# Fitting a nanobody to a helical face of a DUF465 protein

The target, a DUF465 domain-containing protein from Undibacterium, offers a helical surface where alanines, leucines and a valine lie among charged and polar side chains. A binder has to cover the nonpolar patch while accommodating both acids and bases around it. The binding effects described here, like the structures, are computed and have not been measured.

Target sequence: MDRIASMLPDLIQDLENFQRVLSELAIEEFELRKIESALEARSAHPANFPDLAKKRAQVSALKEAAAHLHSRLSGRIEQRQRDLFDQMPTFH

Starting nanobody: EVQLQASGGGLVQAGGSLRLSCAASGRISLASAMAWFRQAPGKEREFVTAIRWYDGRASYTDSVKGRFTISRDNAKNTVYLEMNSLKPEDTAVYYCATGPVASGGGVIRPEEYDYWGQGTQVTVSS

The two are predicted to dock like this:
């Protein structure tokens, strides 16, 4: 019980951070896909987007952050499931 | 656009302590790293420490491990560098910087950081 209660604030914080990272990623990835599609179709030139390299780096960082937070959340959820199972009463 | 303001430098005797601050204006993405670099006269700028914004994981160059601690305050958009057991070889201008978290070992390279503060002087006398 105490171990489960002590883990809950960390789980909530990781979930909030994951949700925020996913929200940022959705916006930035959408804008980047629009730029890259225009460049691939040759309807725009890279000089039209002076921050393109920074935007690519930001999307890559957001994807990495999302993957790390997902992995941490999965681990915390798995530990909570094990802790709850270990505390369940045994009926005979 | 992010602007960084480093402060807290000064003159201190060997063995002493200082606390540097780096305040950011503007929005810092959770996928950012904030780092401290330093540059001694006649030397290239070198990596000291960095912290990932979203989880607070830190890395340190070997020469400062155990003596320096980086921390962050998300509410104030500020990172701190607590420097203890200072040595004359720690004398340098200390710069804070921020940029996207790089995959692999890119955290130590200055070119991975998009925004830089003007620096604060740390002088450690023997």
């Amino acid at each position: 019980m105490d171990r489960i209660a002590s883990m809950l604030p960390d789980l909530i914080q990781d979930l909030e951070n994951f949700q925020r990272v996913l929200s940022e990623l959705a916006i930035e990835e959408f804008e980047l896909r629009k730029i890259e599609s225009a460049l691939e179709a040759r309807s725009a030139h890279p000089a039209n987007f002076p921050d393109l390299a920074k935007k690519r780096a930001q999307v890559s960082a957001l994807k990495e952050a999302a993957a790390h937070l997902h992995s941490r959340l999965s681990g915390r959820i798995e530990q909570r499931q094990r802790d709850l199972f270990d505390q369940m009463p045994t009926f005979h | 656009e992010v602007q960084l303001q480093a402060s807290g430098g000064g003159l201190v005797q060997a063995g002493g302590s200082l606390r540097l601050s780096c305040a950011a204006s503007g929005r810092i993405s959770l996928a950012s790293a904030m780092a401290w670099f330093r540059q001694a006269p006649g030397k290239e700028r070198e990596f000291v420490t960095a912290i990932r914004w979203y989880d607070g994981r830190a890395s340190y160059t070997d020469s400062v491990k155990g003596r320096f601690t980086i921390s962050r305050d998300n509410a104030k958009n500020t990172v701190y560098l607590e420097m203890n057991s200072l040595k004359p070889e720690d004398t340098a201008v200390y710069y804070c910087a921020t940029g996207p978290v790089a995959s692999g070992g890119g955290v130590i390279r200055p070119e991975e950081y998009d925004y830089w503060g003007q620096g604060t002087q740390v002088t450690v006398s023997s």

Numbering runs sequentially along each chain, without an antibody numbering scheme. Every substitution is made in the nanobody, on the best design so far, called the template.

## 1. S29→H and A31→V

In CDR1, S29 hydrogen-bonds to target E24 and Q58, while A31 packs against target A61 and L62. The pair is predicted to bind more loosely than the template. No reliable pose emerges; either larger side chain could crowd the helices.

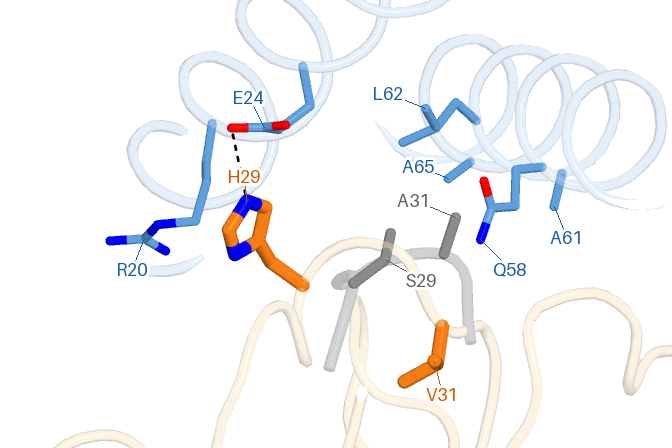
S29→H and A31→V near target E24, Q58, A61 and L62, with old side chains gray, new ones orange and target residues blue. Here and below, any dashes link polar atoms that lie close in one sampled model; the text goes by what most predictions agree on, which may be fewer bonds.

## 2. A31→V and S103→T

A31 rests on target A61 and L62, and S103 in CDR3 grazes target E64. There is reason to expect that these substitutions weaken binding. The pose is uncertain, though valine's appearance in both losses suggests limited room at position 31.

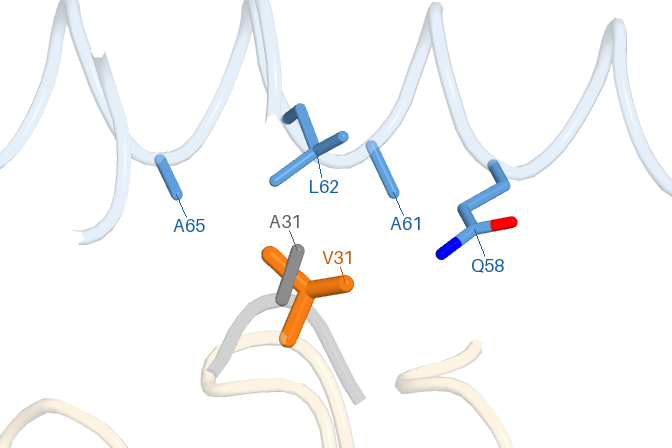
A31→V beside target Q58, A61, L62 and A65.

## 3. R52→K and Y54→R

In CDR2, R52 only brushes target H68. Y54 packs on target A65, H68 and L69, and hydrogen-bonds to H68 and, through its backbone, to N17. The predicted affinity of this design trails the template's by far. Its placement is unresolved, but arginine may be a poor replacement for a ring lying on nonpolar residues.

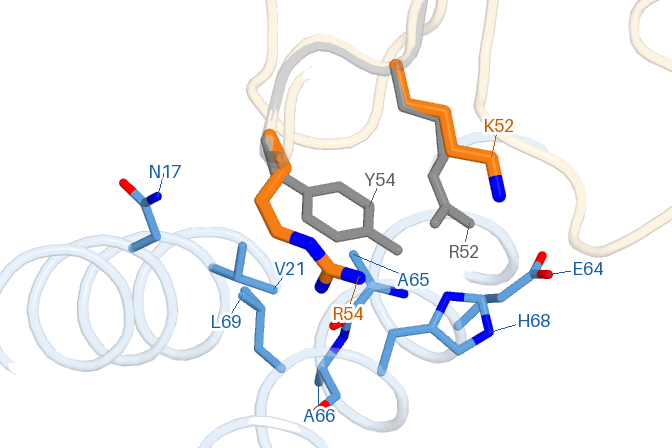
R52→K and Y54→R, laid onto the template's pose near target N17, A65, H68 and L69.

## 4. S29→T and A31→L

These substitutions enlarge the serine bonded to target E24 and Q58 and the alanine against target A61 and L62. The modelled design binds more loosely, with no dependable pose. Threonine keeps a hydroxyl, so added bulk at either position is a plausible cause.

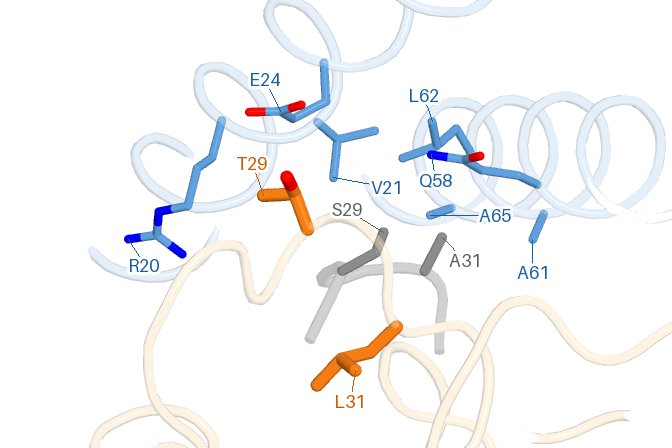
S29→T and A31→L near target E24, Q58, A61 and L62.

## 5. Y54→E, D55→Y and Y115→K

Y54 covers target A65, H68 and L69, D55 forms a salt bridge with target R72, and Y115 has no lasting contact. Binding is expected to weaken. The new contacts are unknown, but removing both a packing ring and a charge pair could account for the loss.

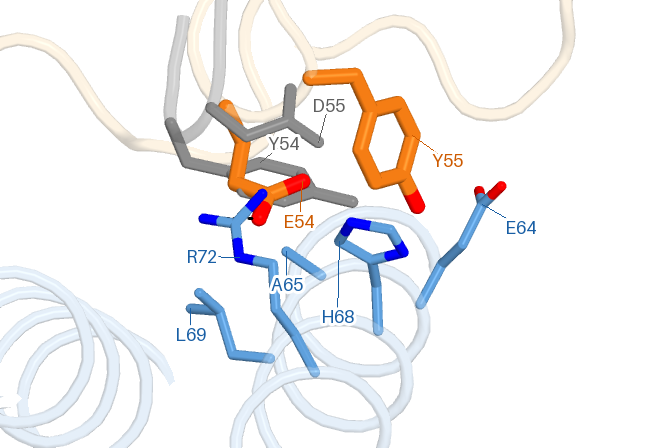
Y54→E and D55→Y near target A65, H68, L69 and R72.

## 6. S29→A and P100→T

S29 bonds to target E24 and Q58, and P100 in CDR3 packs on target A57 and Q58. Computed affinity falls below the template's, and the pose is unsettled. Losing the serine hydroxyl or proline's backbone restraint could each matter.

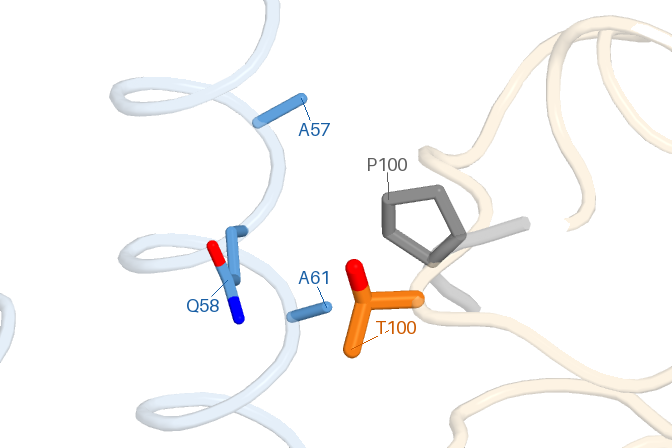
P100→T beside target A57, Q58 and A61.

## 7. R52→D

R52 makes only a glancing contact with target H68. Reversing its charge is predicted to loosen binding greatly, leaving no trustworthy pose. So light a contact does not explain so large an effect.

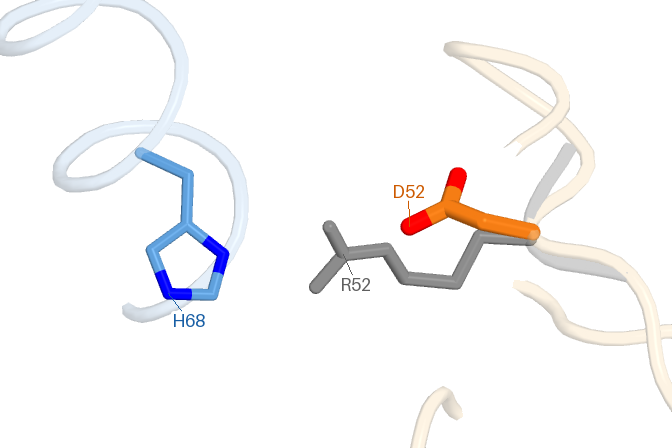
R52→D, laid onto the template's pose beside target H68.

## 8. L30→I, P100→R and D114→T

L30 packs on target N17, R20 and V21, P100 on target A57 and Q58, and D114 on target K54. Weaker binding is expected from this combination. With three contacts altered and no clear pose, no single substitution can be blamed.

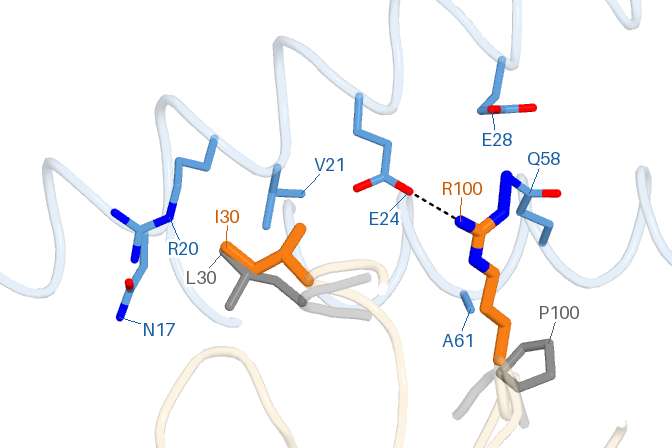
L30→I and P100→R near target N17, R20, V21 and Q58.

## 9. P100→D

Here only the proline against target A57 and Q58 changes. The predicted affinity trails that of the template. The geometry is uncertain, but a carboxylate may be costly to bury against an alanine.

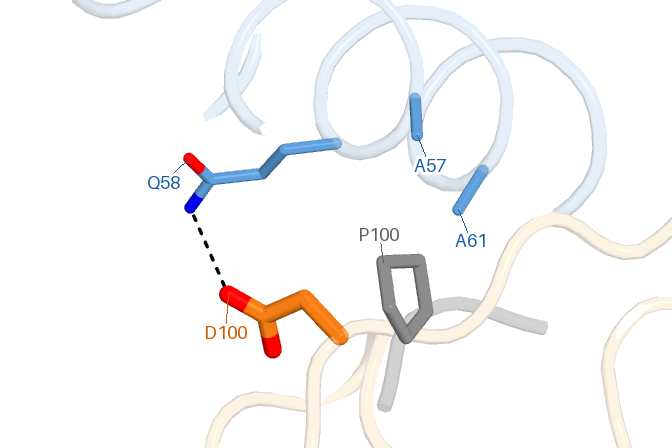
P100→D beside target A57, Q58 and A61.

## 10. Y54→T, V101→G and Y115→H

Y54 lies across target A65, H68 and L69, V101 skims target A61, and Y115 makes no stable contact. This design is modelled as a looser binder, without a convincing pose. Threonine probably covers less of the patch than tyrosine, although the other substitutions may contribute.

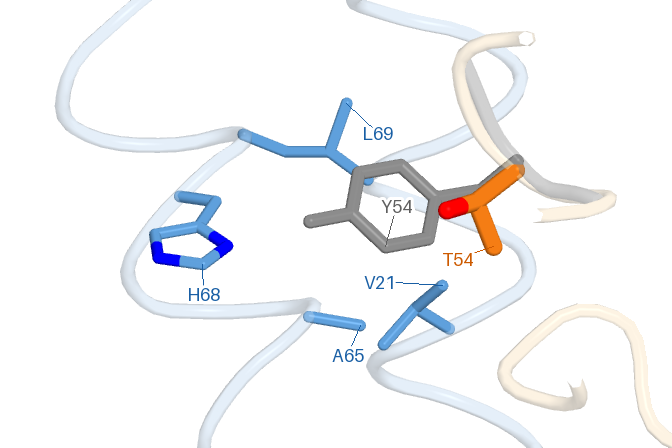
Y54→T, laid onto the template's pose near target V21, A65, H68 and L69.

## 11. A31→G

This substitution removes the methyl group that packs on target A61 and L62. There is reason to expect much stronger binding, and the design becomes the template.

G31 hardly touches those residues, but contacts shift elsewhere. The binder's R27 gains a salt bridge with target E24, and its S29 packs on target Q58. Its Y54 stops packing on target H68, and its R52 approaches the like-charged target R72. A likely reading is that glycine's small size or backbone freedom lets CDR1 settle more favorably, consistent with the losses in designs carrying valine or leucine here.

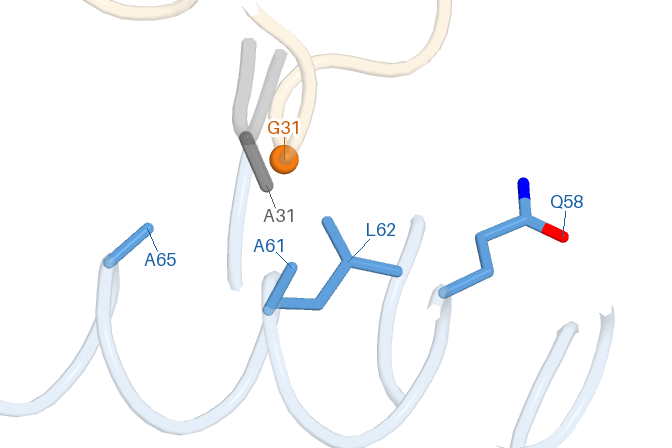
A31→G beside target Q58, A61, L62 and A65.

## 12. Y54→W

In the new template, Y54 packs on target V21, A65 and L69 and keeps its backbone bond to target N17. Predicted affinity with tryptophan falls far short of the template's. No firm pose results, and the larger ring may simply not fit.

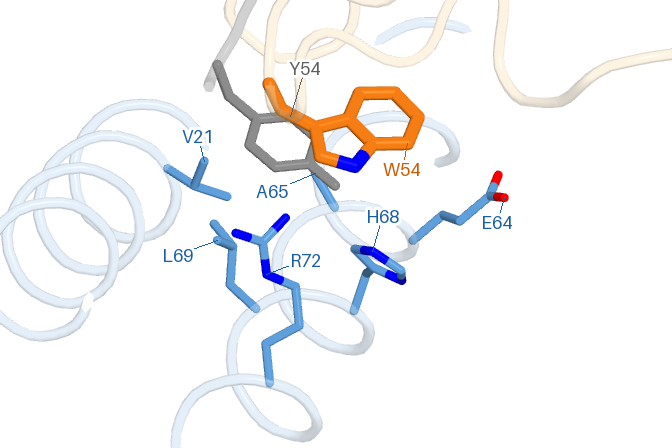
Y54→W near target V21, A65, H68 and L69.

## 13. L30→P, G31→A and A58→P

L30 packs on target R20 and V21, and its backbone bonds to target E24. G31 grazes target A61 and L62, while the binder's A58 has no steady partner. The design is predicted to bind far more loosely, and its pose is doubtful. Restoring alanine undoes the helpful substitution, and either proline could distort the backbone.

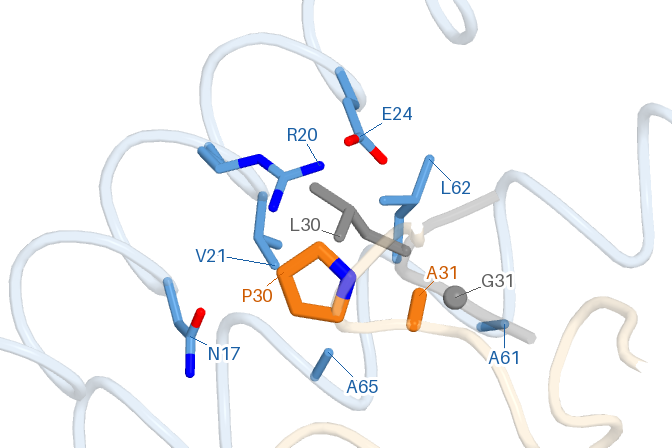
L30→P and G31→A near target R20, V21, E24, A61 and L62.

## 14. P100→F

P100 now packs only on target A57. Phenylalanine is expected to make binding much weaker. No reliable placement is found, so perhaps this template cannot accommodate the ring or the loss of proline's rigidity.

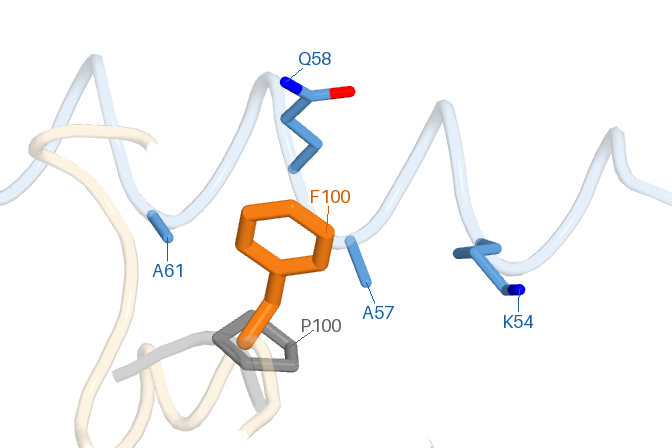
P100→F beside target K54, A57, Q58 and A61.

## 15. Y54→H and A58→T

Y54 sits on target V21, A65 and L69, whereas the binder's A58 makes no persistent contact. Computed affinity lies far below the template's, with the pose unresolved. Histidine's smaller, more polar ring may suit this patch poorly, though its effect is not isolated.

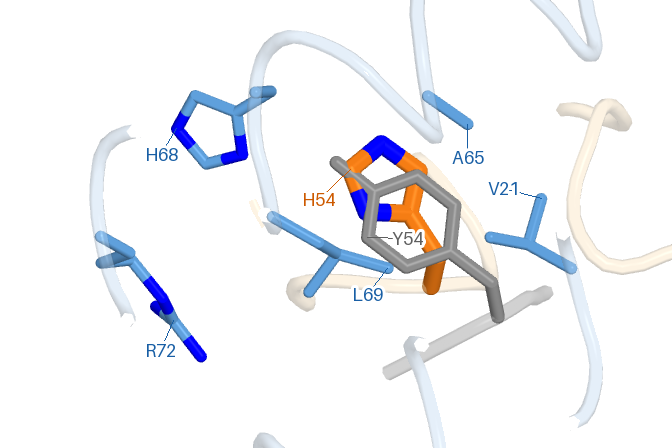
Y54→H near target V21, A65, H68 and L69.

## 16. R27→S

R27 forms the salt bridge with target E24. With serine, the design is predicted to bind much more loosely. The pose is unclear, but a short, neutral side chain cannot make that charge pair, which likely helps anchor CDR1.

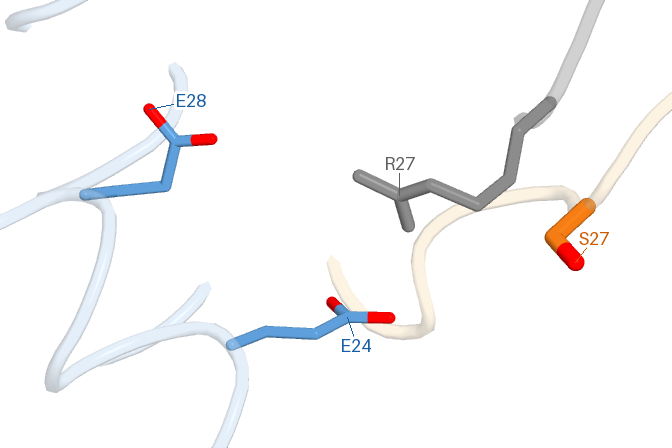
R27→S near target E24 and E28.

## 17. R52→L, P100→F and G106→L

R52 lies near the like-charged target R72, P100 packs on target A57, and G106 has no steady contact. There is reason to expect stronger binding, and all three substitutions enter the template.

F100 packs on target A57 and Q58, while neither leucine contacts the target consistently. The binder's R57 now packs on and hydrogen-bonds to target H68, and the backbone of its S103 bonds to target E64, although its S29 loses packing on target Q58. Since P100→F alone fares badly, one or both leucines apparently change its context, perhaps by relieving repulsion or reshaping the loops.

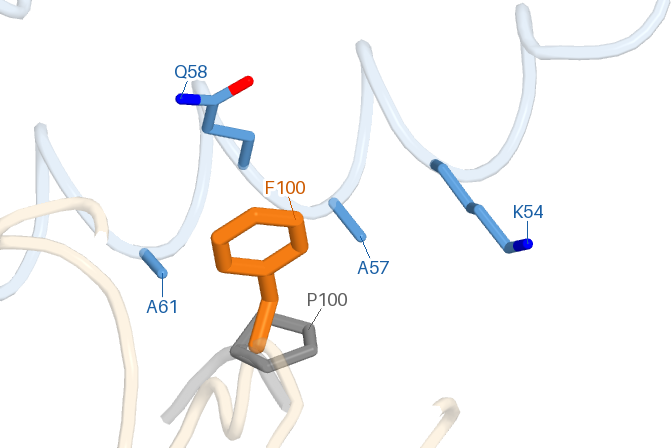
P100→F beside target K54, A57, Q58 and A61.

## 18. S103→D and G104→I

S103 bonds through its backbone to target E64, and G104 has no lasting partner. The predicted affinity exceeds the template's, and both substitutions are kept.

The local contacts do not explain the gain: D103 sits near the like-charged target E64, and I104 makes no steady contact. However, the binder's F100 adds packing on target K54, and its A102 on target A61 and E64. The pair may favor a CDR3 shape that lies closer to the helix.

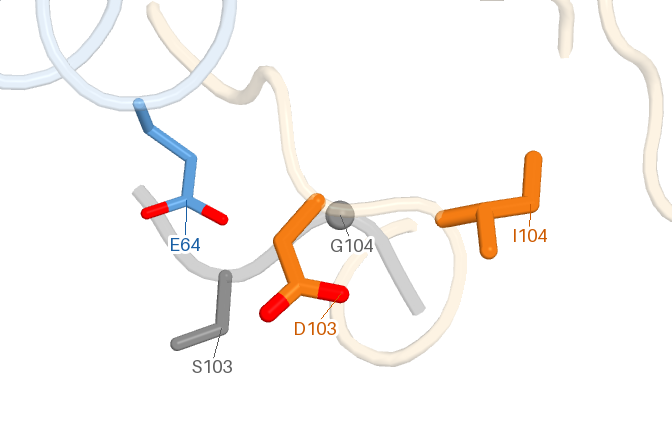
S103→D and G104→I near target E64.

## What this target wants

Design 18 is the best overall, with a confidently modelled interface and far better predicted binding than the start. It carries A31→G, R52→L, P100→F, S103→D, G104→I and G106→L.

Final sequence: EVQLQASGGGLVQAGGSLRLSCAASGRISLGSAMAWFRQAPGKEREFVTAILWYDGRASYTDSVKGRFTISRDNAKNTVYLEMNSLKPEDTAVYYCATGFVADIGLVIRPEEYDYWGQGTQVTVSS

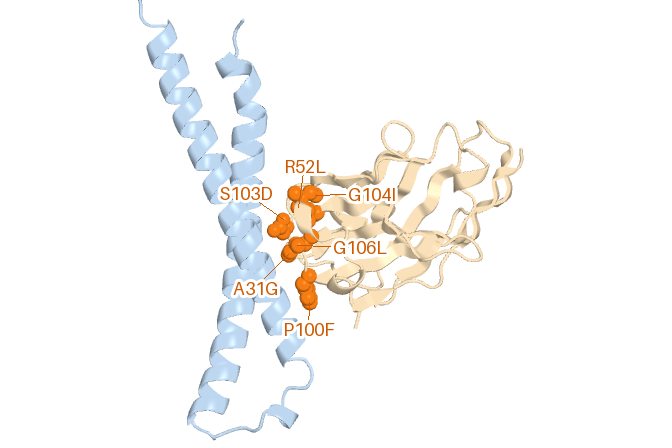
The final complex, with the target pale blue, the binder pale orange and side chains that differ from the start as orange spheres.

In CDR1, the predictions favor arginine at 27 to pair with target E24, serine at 29 to bond with target E24 and Q58, leucine at 30 against target R20 and V21, and glycine at 31. In CDR2, they favor tyrosine at 54 over target V21, A65 and L69, supported by D55 pairing with target R72 and the binder's R57 against target H68. In CDR3, F100 spans target K54, A57 and Q58, the small A102 lies on target A61, E64 and A65, and Y115 packs on and bonds to target K54.

The predictions argue against bulk at binder position 31, aspartate at 52 or 100, and replacing R27 or Y54. They favor phenylalanine at 100 only in combination, so it is best kept with the leucines at 52 and 106.